Designing a minibinder for YbeY

The target is the bacterial endoribonuclease YbeY.

Target sequence: MSSFTFTVHKPASIRYPQKLLNRLQEMLKQHDIARRKNVHASLVWVGEKRMARLQAAYRGKSAATNVLTFPYERVGDSYQTDIVLCRNVIAKDAKKRKVTLEQETTHLILHGLLHVLGFEHHTARGRMKMETLEQMLLEDIFGRSFKDLHGISDGA

Starting binder sequence: SRRAIVEALAALKRESGGEVGDSIDFLLPLASADDDDDDDDEALSSLFQSKLDRLRERIRRARR

Structure prediction before any mutation:
């Protein structure tokens, strides 16, 4: 038995529909992505200044990024992670990729969850496998009008 | 207050022998910063309160 659960921490000005998280949870279950793991993700939206400080402290870089996924805390078969999101950077990326803010945000959340579950992207094979899975799940969530979400900000 | 939550987290982490996990360590320095006027203060307080509640529960269970 496996599950995905989310706790959302965001300012009232940030809009991200709970229905998208519910849909993501359903798709992850239908495709047996977690296998026998229970994953809890805290989703937290921060401003550009705080994201830049996290990026500097954690990655040694000075600019805000779209997402930071922190190492998980494992207790038995339960996994906990924090996924830190910056709306303004995500919106800029979404515009460049010609997708909606909701699509880009959902993709970044999914990407972080796959990292928690041990999917790797250091090799070409691992990256292709992750990207194929991400594309498949996002098409299930958003429908066939959703295409070509390659190039989450971890590649060249 | 966020400062009080951060101080409680630091104390409980020391009490637990540092086994709380890396994500708390990475985020603690930012919990005390007030150099940003945007509206994410409530989100951060909510996050750290949630982590504090979970840590307290873990310590209580470990002590039986």
């Amino acid at each position: 038995m496996s599950s995905f659960t989310f706790t959302v921490h965001k300012p009232a000005s940030i809009r991200y529909p709970q229905k998208l998280l519910n849909r993501l949870q359903e798709m992850l279950k239908q495709h047996d992505i977690a296998r026998r793991k229970n994953v809890h993700a805290s989703l937290v939206w921060v401003g550009e200044k705080r994201m830049a400080r996290l990026q500097a402290a954690y990655r040694g870089k000075s600019a805000a990024t779209n997402v930071l996924t922190f190492p998980y805390e494992r207790v038995g078969d339960s996994y906990q992670t924090d996924i830190v999101l910056c709306r303004n950077v995500i919106a800029k990326d979404a515009k460049k990729r010609k997708v909606t803010l909701e699509q880009e945000t959902t993709h970044l959340i999914l990407h972080g969850l796959l990292h928690v579950l041990g999917f790797e992207h250091h090799t070409a094979r691992g990256r292709m496998k992750m990207e194929t899975l991400e594309q498949m799940l996002l098409e299930d969530i958003f429908g066939r009008s959703f295409k070509d979400l390659h190039g989450i900000s971890d590649g060249a | 207050s966020r400062r009080a939550i951060v101080e409680a987290l630091a104390a409980l982490k020391r009490e637990s022998g540092g086994e709380v996990g890396d994500s708390i360590d990475f985020l603690l320095p930012l919990a005390s910063a007030d150099d940003d006027d945007d509206d994410d203060d409530e989100a951060l307080s909510s996050l750290f309160q949630s982590k504090l509640d979970r840590l307290r529960e873990r310590i209580r269970r470990a002590r039986r």

All structures and binding outcomes here are a model's predictions, not measurements.

Does mutating the starting binder's D to R at position 39, S to D at 46 and R to L at 54 damage binding?

Prediction: It does; binding suffers greatly. The original residues hydrogen-bond to target S13, H9 and Q80, respectively. The mutant cannot be placed reliably on the target, so the cause stays unclear.

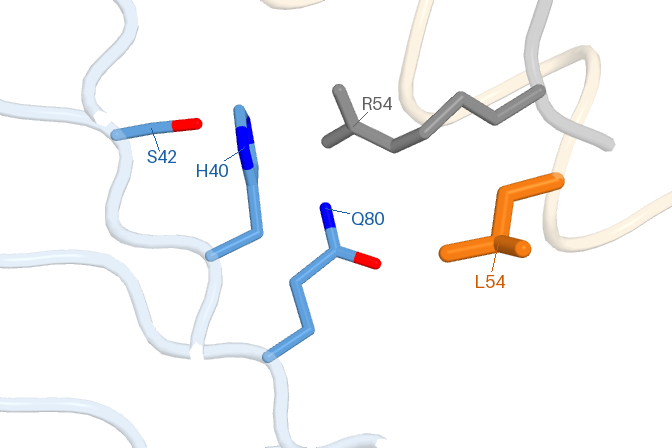
Binder R to L at position 54 near target H40, S42 and Q80, with the old side chain gray, the new one orange and target residues blue. Dashes in these pictures mark polar contacts in a single prediction; the discussion ignores those that don't recur across predictions.

Do L to M at position 27, D to E at 41 and L to Y at 44 compromise binding relative to the start?

Prediction: Yes, severely. Binder L27 originally rests against target L54, F70 and D82, while binder D41 and L44 meet target R50 through charge and packing. A bulky ring at 44 may fit poorly, but there is no dependable model of the complex to check.

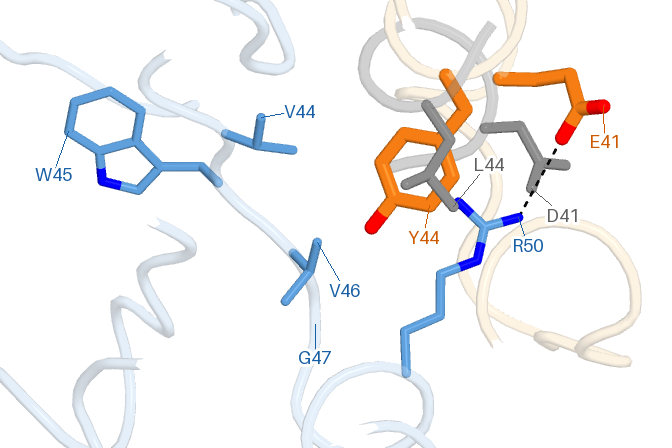
L to Y at position 44 and D to E at 41, near target V44, V46 and R50.

Do L to A at position 27, P to I at 29 and L to F at 44 tend to improve or spoil binding?

Prediction: They tend to spoil it badly, and the binder's placement is again uncertain. Alanine removes most of the side chain at 27, and position 44 gets another ring. Both mutants that replace these two leucines fare poorly, suggesting that at least one matters.

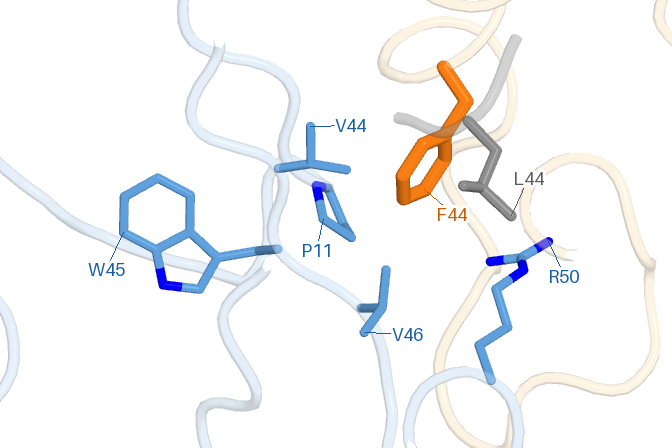
L to F at position 44, near target V44, V46 and R50.

What verdict would you give E to I at position 19, F to Y at 26 and R to E at 58?

Prediction: Neutral; binding is flat, and the starting design stays. Binder Y26, in the second helix, keeps the ring's packing against target Y58 and F70 and adds a hydrogen bond to target D82. Binder L27, however, loses target L54 and D82, and positions 19 and 58 give up their faint contacts. Gains and losses may cancel.

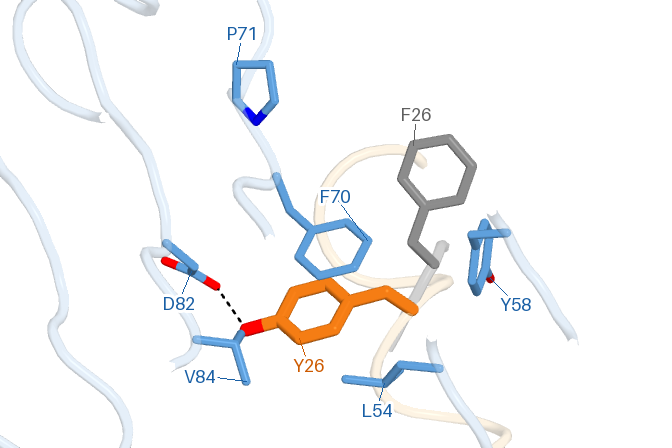
F to Y at position 26, near target Y58, F70 and D82.

If the binder carried S to N at position 23, F to Y at 26 and P to V at 29, would binding get stronger?

Prediction: Yes, much stronger, and this becomes the best design so far. The binder shifts on the target. Binder S23 had hydrogen-bonded to target D82; N23 instead bonds to the backbone of target F70 and P71 and lies against Y72. Binder Y26 now bonds to target D82, its ring nestled among target L54, Y58, F70 and V84. Binder V29 packs against target R53 and L54, where proline only grazed R53.

Tyrosine plausibly suits this site because it offers a ring to the nonpolar residues and a hydroxyl to the acid. Yet it brought no gain in the previous mutant, so the credit goes to the combination.

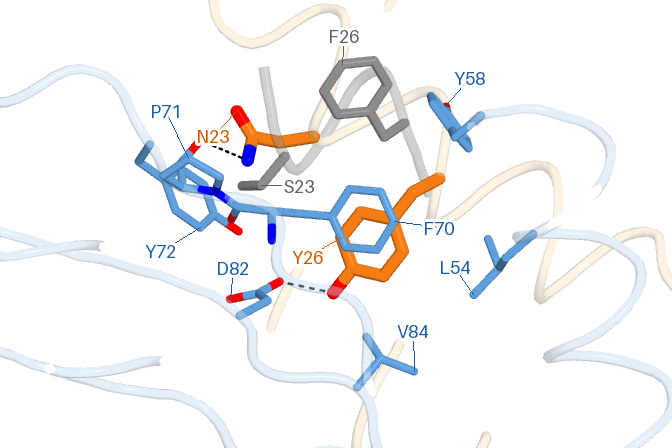
F to Y at position 26 and S to N at 23, near target Y58, F70, P71, Y72 and D82.

Do D to N at position 25, L to A at 30 and R to I at 54 damage this new design's binding?

Prediction: They don't; binding is stable, and the mutations are not kept. Binder A30 loses leucine's packing against target V46, R50 and L54 but retains a backbone hydrogen bond to R50. Binder V29 and A33 gain contacts with target A57 and R53, perhaps compensating. Positions 25 and 54 remain marginal.

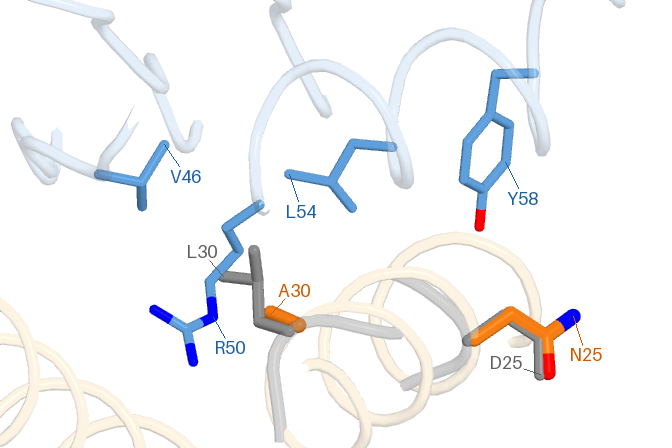
L to A at position 30 and D to N at 25, near target V46, R50, L54 and Y58.

Do E to D at position 19, Y to F at 26 and D to E at 35 compromise binding relative to the best design so far?

Prediction: Yes, heavily. Without a hydroxyl, binder F26 cannot hydrogen-bond to target D82. Binder E35 lacks the salt bridge that D35 made with target R50, and D19 still faces the like charge of target E73. Either lost bond could contribute.

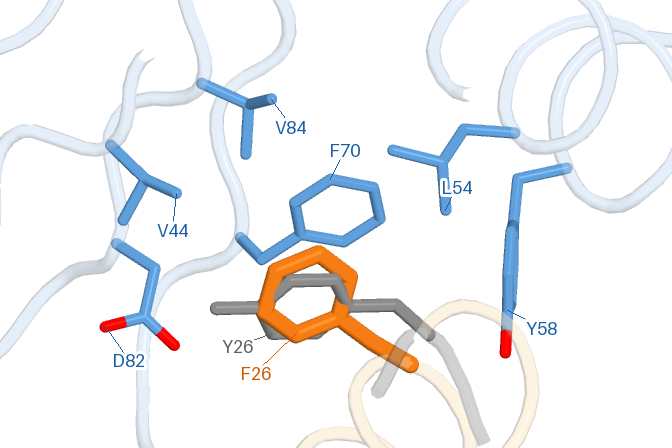
Y to F at position 26, near target L54, F70, D82 and V84.

Do D to E at position 25, L to R at 30 and S to Q at 46 tend to improve or spoil binding?

Prediction: They tend to spoil it severely, leaving no trustworthy binding arrangement. Binder D25 and S46 only brushed the target, whereas L30 sat against target V46, R50 and L54. A positive charge beside that arginine and two nonpolar residues is a plausible culprit.

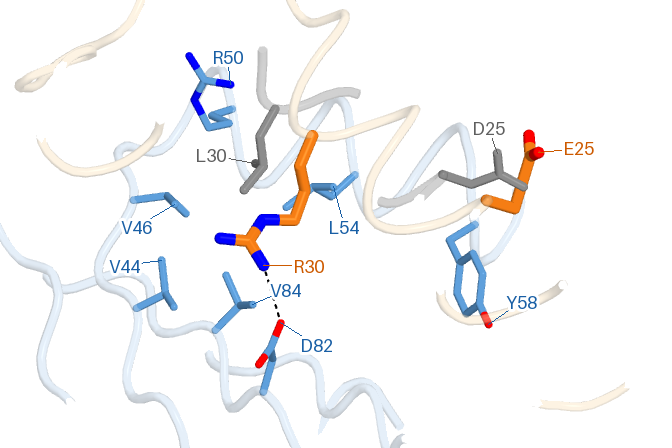
L to R at position 30 and D to E at 25, near target V46, R50, L54 and Y58.

What verdict would you give Y to N at position 26, D to Y at 39 and R to I at 58?

Prediction: Very unfavourable; binding drops sharply. The binder shifts, and its small N26 retains only target F70 from tyrosine's many partners. Binder I58 loses arginine's hydrogen bonds to target Q80 and the E73 backbone. New packing of binder Y39 against target H9, P11 and V44 apparently cannot make up for this.

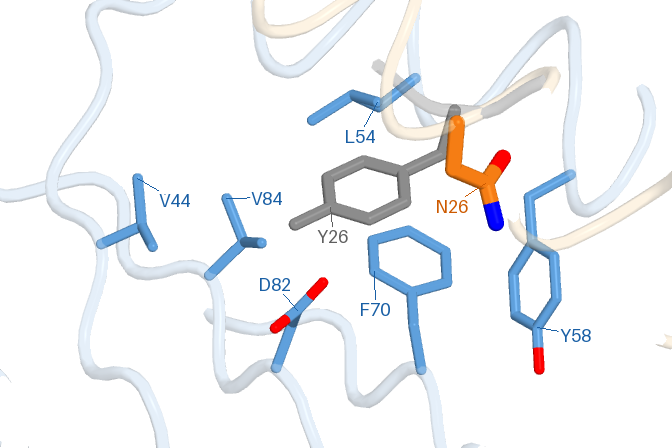
Y to N at position 26, near target L54, Y58, F70 and D82.

With Y to H at position 26 and D to W at both 38 and 40, would binding get stronger?

Prediction: No, it would weaken instead. Binder H26 still hydrogen-bonds to target D82, but the smaller ring loses target L54 and V84, and binder N23 loses both bonds to the target backbone. Binder W40 gains packing against target P11, W45 and V46, while W38 finds no lasting partner. The bond to target D82 seems insufficient by itself.

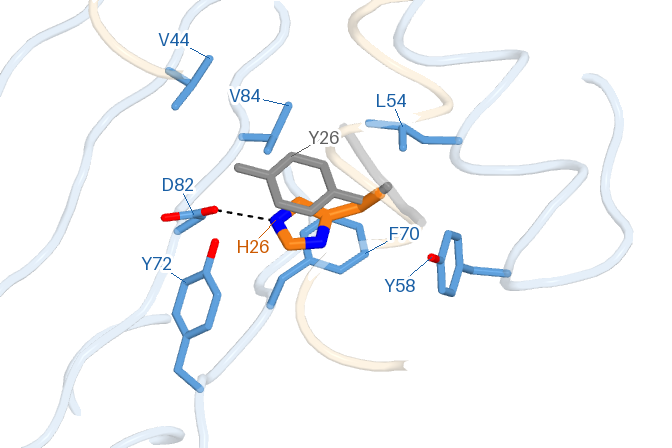
Y to H at position 26, near target L54, Y58, F70, D82 and V84.

Do L to A at position 30, S to I at 46 and R to Q at 58 damage binding?

Prediction: They do; binding suffers greatly. Binder A30 again keeps just its backbone bond to target R50, and I46 loses a faint contact with target H9. Binder Q58 gives up arginine's hold on target Y72, E73 and Q80. Since an earlier mutant tolerated A30, losing R58 from the third helix is the likelier cause.

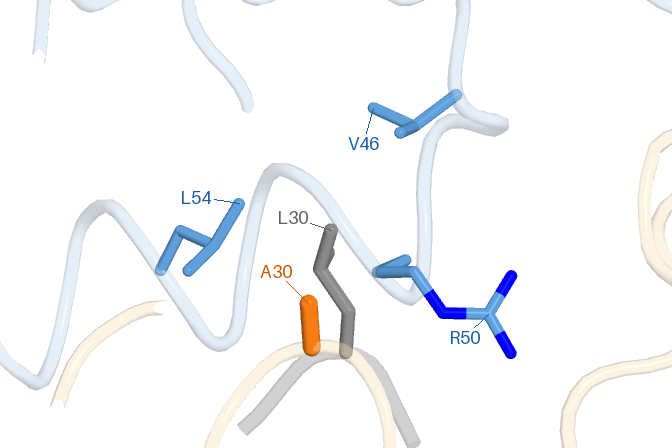
L to A at position 30, near target V46, R50 and L54.

Do D to Q at position 25, Y to F at 26 and D to E at 38 compromise binding?

Prediction: Yes, markedly. Positions 25 and 38 hardly engage the target before or after. Binder F26 preserves all of tyrosine's packing but not its hydrogen bond to target D82, and binder N23 lets go of the target backbone. This suggests that the hydroxyl helps hold the second helix in place.

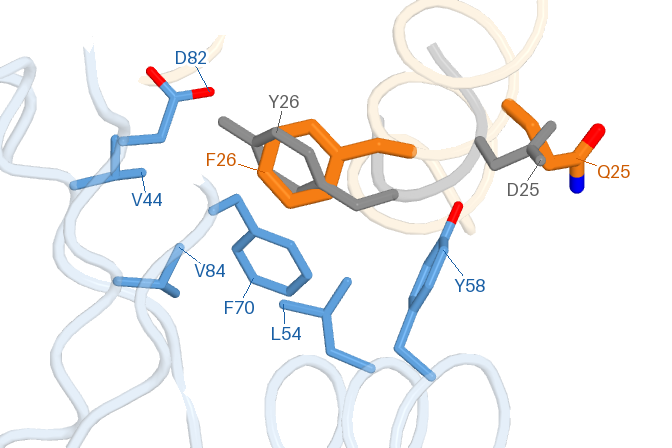
Y to F at position 26 and D to Q at 25, near target Y58, F70 and D82.

Do N to R at position 23, L to I at 30 and R to L at 58 tend to improve or spoil binding?

Prediction: They tend to spoil it. Binder R23 keeps the bond to the target P71 backbone but loses the one to F70. Binder I30 packs only against target L54, and L58 makes no lasting contact, probably lacking arginine's reach and polar tip.

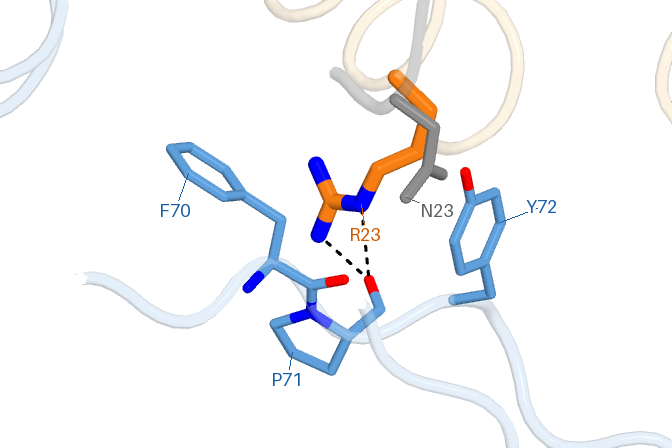
N to R at position 23, near target F70, P71 and Y72.

What verdict would you give Y to F at position 26, A to S at 33 and K to M at 51?

Prediction: Unfavourable; binding goes down. Binder S33 adds a backbone bond to target R50 and packing against R53. But binder F26 loses its hydrogen bond to target D82, and M51 loses lysine's salt bridge to that acid and its bond to target S42. Leaving target D82 without either partner is probably costly.

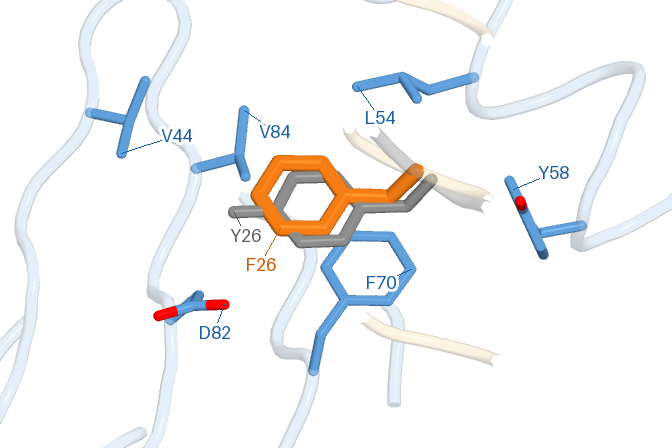
Y to F at position 26, near target Y58, F70 and D82.

With R to M at position 2, N to Q at 23 and R to V at 58, would binding get stronger?

Prediction: No, it would weaken. Binder M2 removes a positive charge near target R50, which should help. However, binder Q23, one carbon longer than asparagine, still touches target Y72 but misses both backbone bonds, and V58 loses all of arginine's contacts. Those losses seem to dominate.

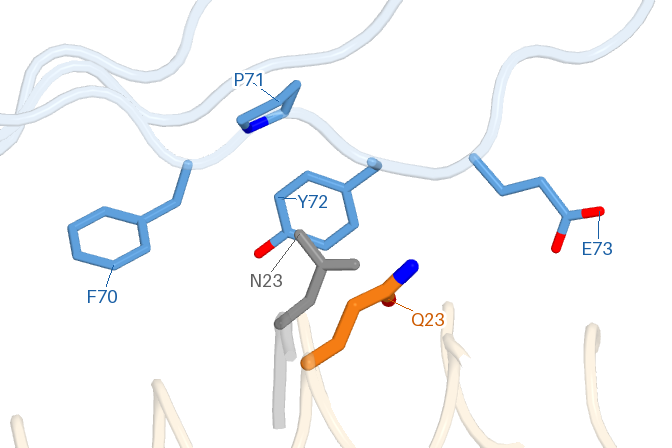
N to Q at position 23, near target F70, P71 and Y72.

Do D to P at position 34, A to Q at 43 and L to F at 47 damage binding?

Prediction: They don't; binding improves, and all three are carried forward. In the third helix, binder F47 keeps leucine's packing against target H9 and V44, extends to D82 and makes a backbone hydrogen bond with H9. Binder Q43 touches target H9 as well as K10. The larger side chains may cover this strand surface better. Binder P34 contacts little, but might stiffen its loop, where D36 now meets target G47 and K49.

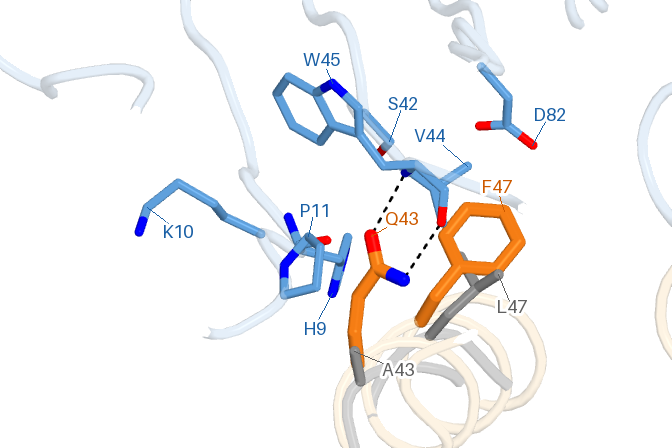
L to F at position 47 and A to Q at 43, near target H9, K10, V44 and D82.

Do L to M at position 30, D to H at 36 and K to R at 51 compromise binding relative to this updated design?

Prediction: Yes, severely. Binder M30 adds target V46, and R51 keeps the salt bridge to target D82 while adding Y72, so those contacts don't explain the drop. The loop may matter: binder H36 stays on target K49 but leaves G47, and binder D38 and D39 lose hydrogen bonds to target N88 and G47.

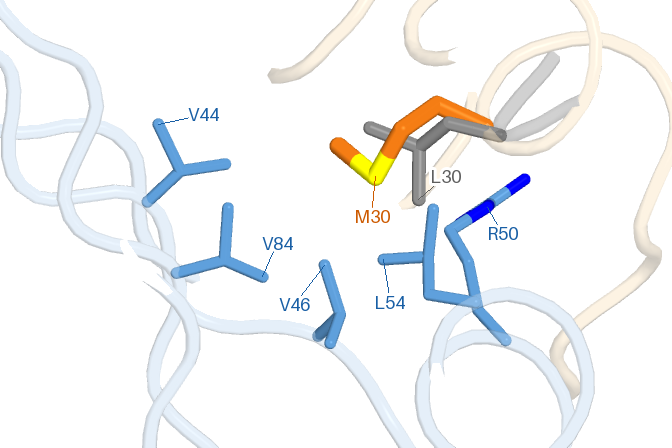
L to M at position 30, near target V46, R50 and L54.

Do D to N at position 25, L to A at 30 and K to A at 51 tend to improve or spoil binding?

Prediction: They tend to improve it, and the mutant becomes the best design so far. Binder N25 has no lasting contact, while A30 keeps the backbone bond to target R50 and packing against L54. Binder A51 surrenders lysine's bonds to target S42 and D82, but binder R54 takes over both, perhaps because alanine leaves it room. N25 and A30 brought no gain earlier, when R54 was also replaced, which fits this reading without proving it.

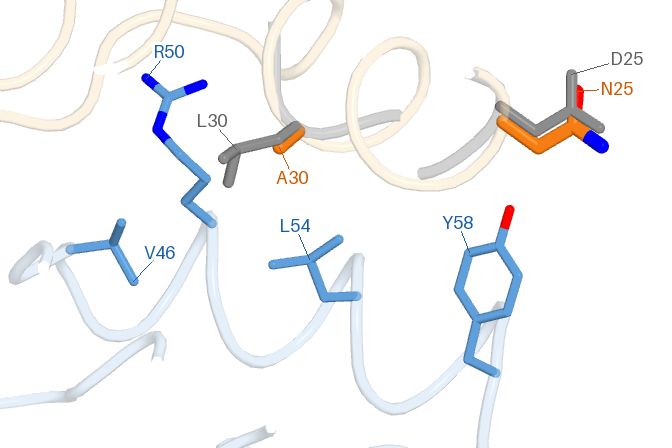
L to A at position 30 and D to N at 25, near target R50, L54 and Y58.

What verdict would you give V to T at position 29, A to L at 33 and F to V at 47?

Prediction: Very unfavourable; binding falls steeply, and the complex cannot be modelled reliably. Threonine brings a hydroxyl to where binder V29 met target R53, L54 and A57. Leucine may crowd target R50 and R53, and valine removes the ring that covered target H9, V44 and D82. Any of these could be responsible.

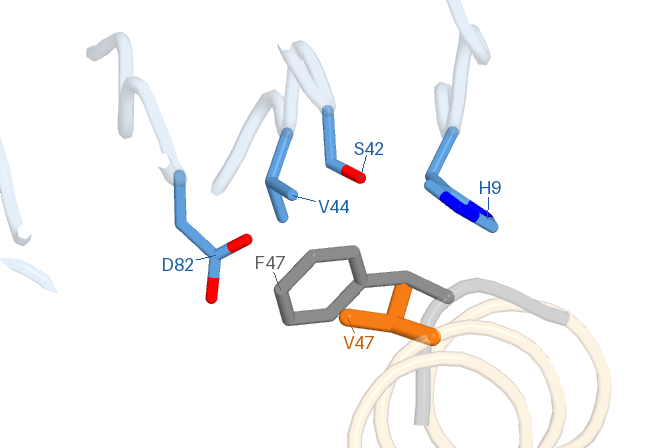
F to V at position 47, near target H9, V44 and D82.

The best design overall is predicted to bind far better than the start, with a confidently modelled interface. It carries N23, N25, Y26, V29, A30, P34, Q43, F47 and A51.

Final binder sequence: SRRAIVEALAALKRESGGEVGDNINYLLVAASAPDDDDDDDEQLSSFFQSALDRLRERIRRARR

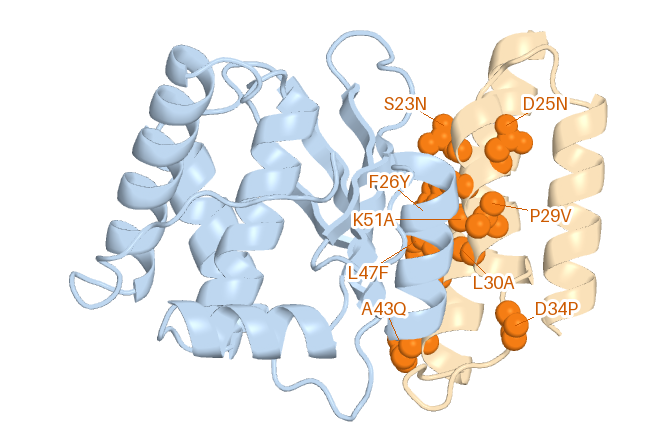
The final complex, with the target pale blue, the binder pale orange and side chains that differ from the start as orange spheres.

What does this target want from a binder? Mutations always came in groups, so each preference is an inference. In the binder's second helix, the predictions favor tyrosine at 26, packing against target Y58 and F70 while bonding to D82. They also favor asparagine at 23 for the target backbone at P71, and valine at 29 for target R53, L54 and A57. Alanine suffices at binder positions 30 and 33, beside target R50, and the binder loop's aspartates at 36, 38 and 39 supply bonds to target K49, N88 and R50.

In the third helix, the predictions favor glutamine at 43 and phenylalanine at 47 against target H9. They favor a positive partner for target D82, here binder R54 alongside a small A51, and arginine at 58 reaching target Y72, E73 and Q80. They weigh against replacing binder Y26 or R58 in this arrangement, lengthening N23, putting arginine at 30, and replacing the leucines at 27 and 44 together.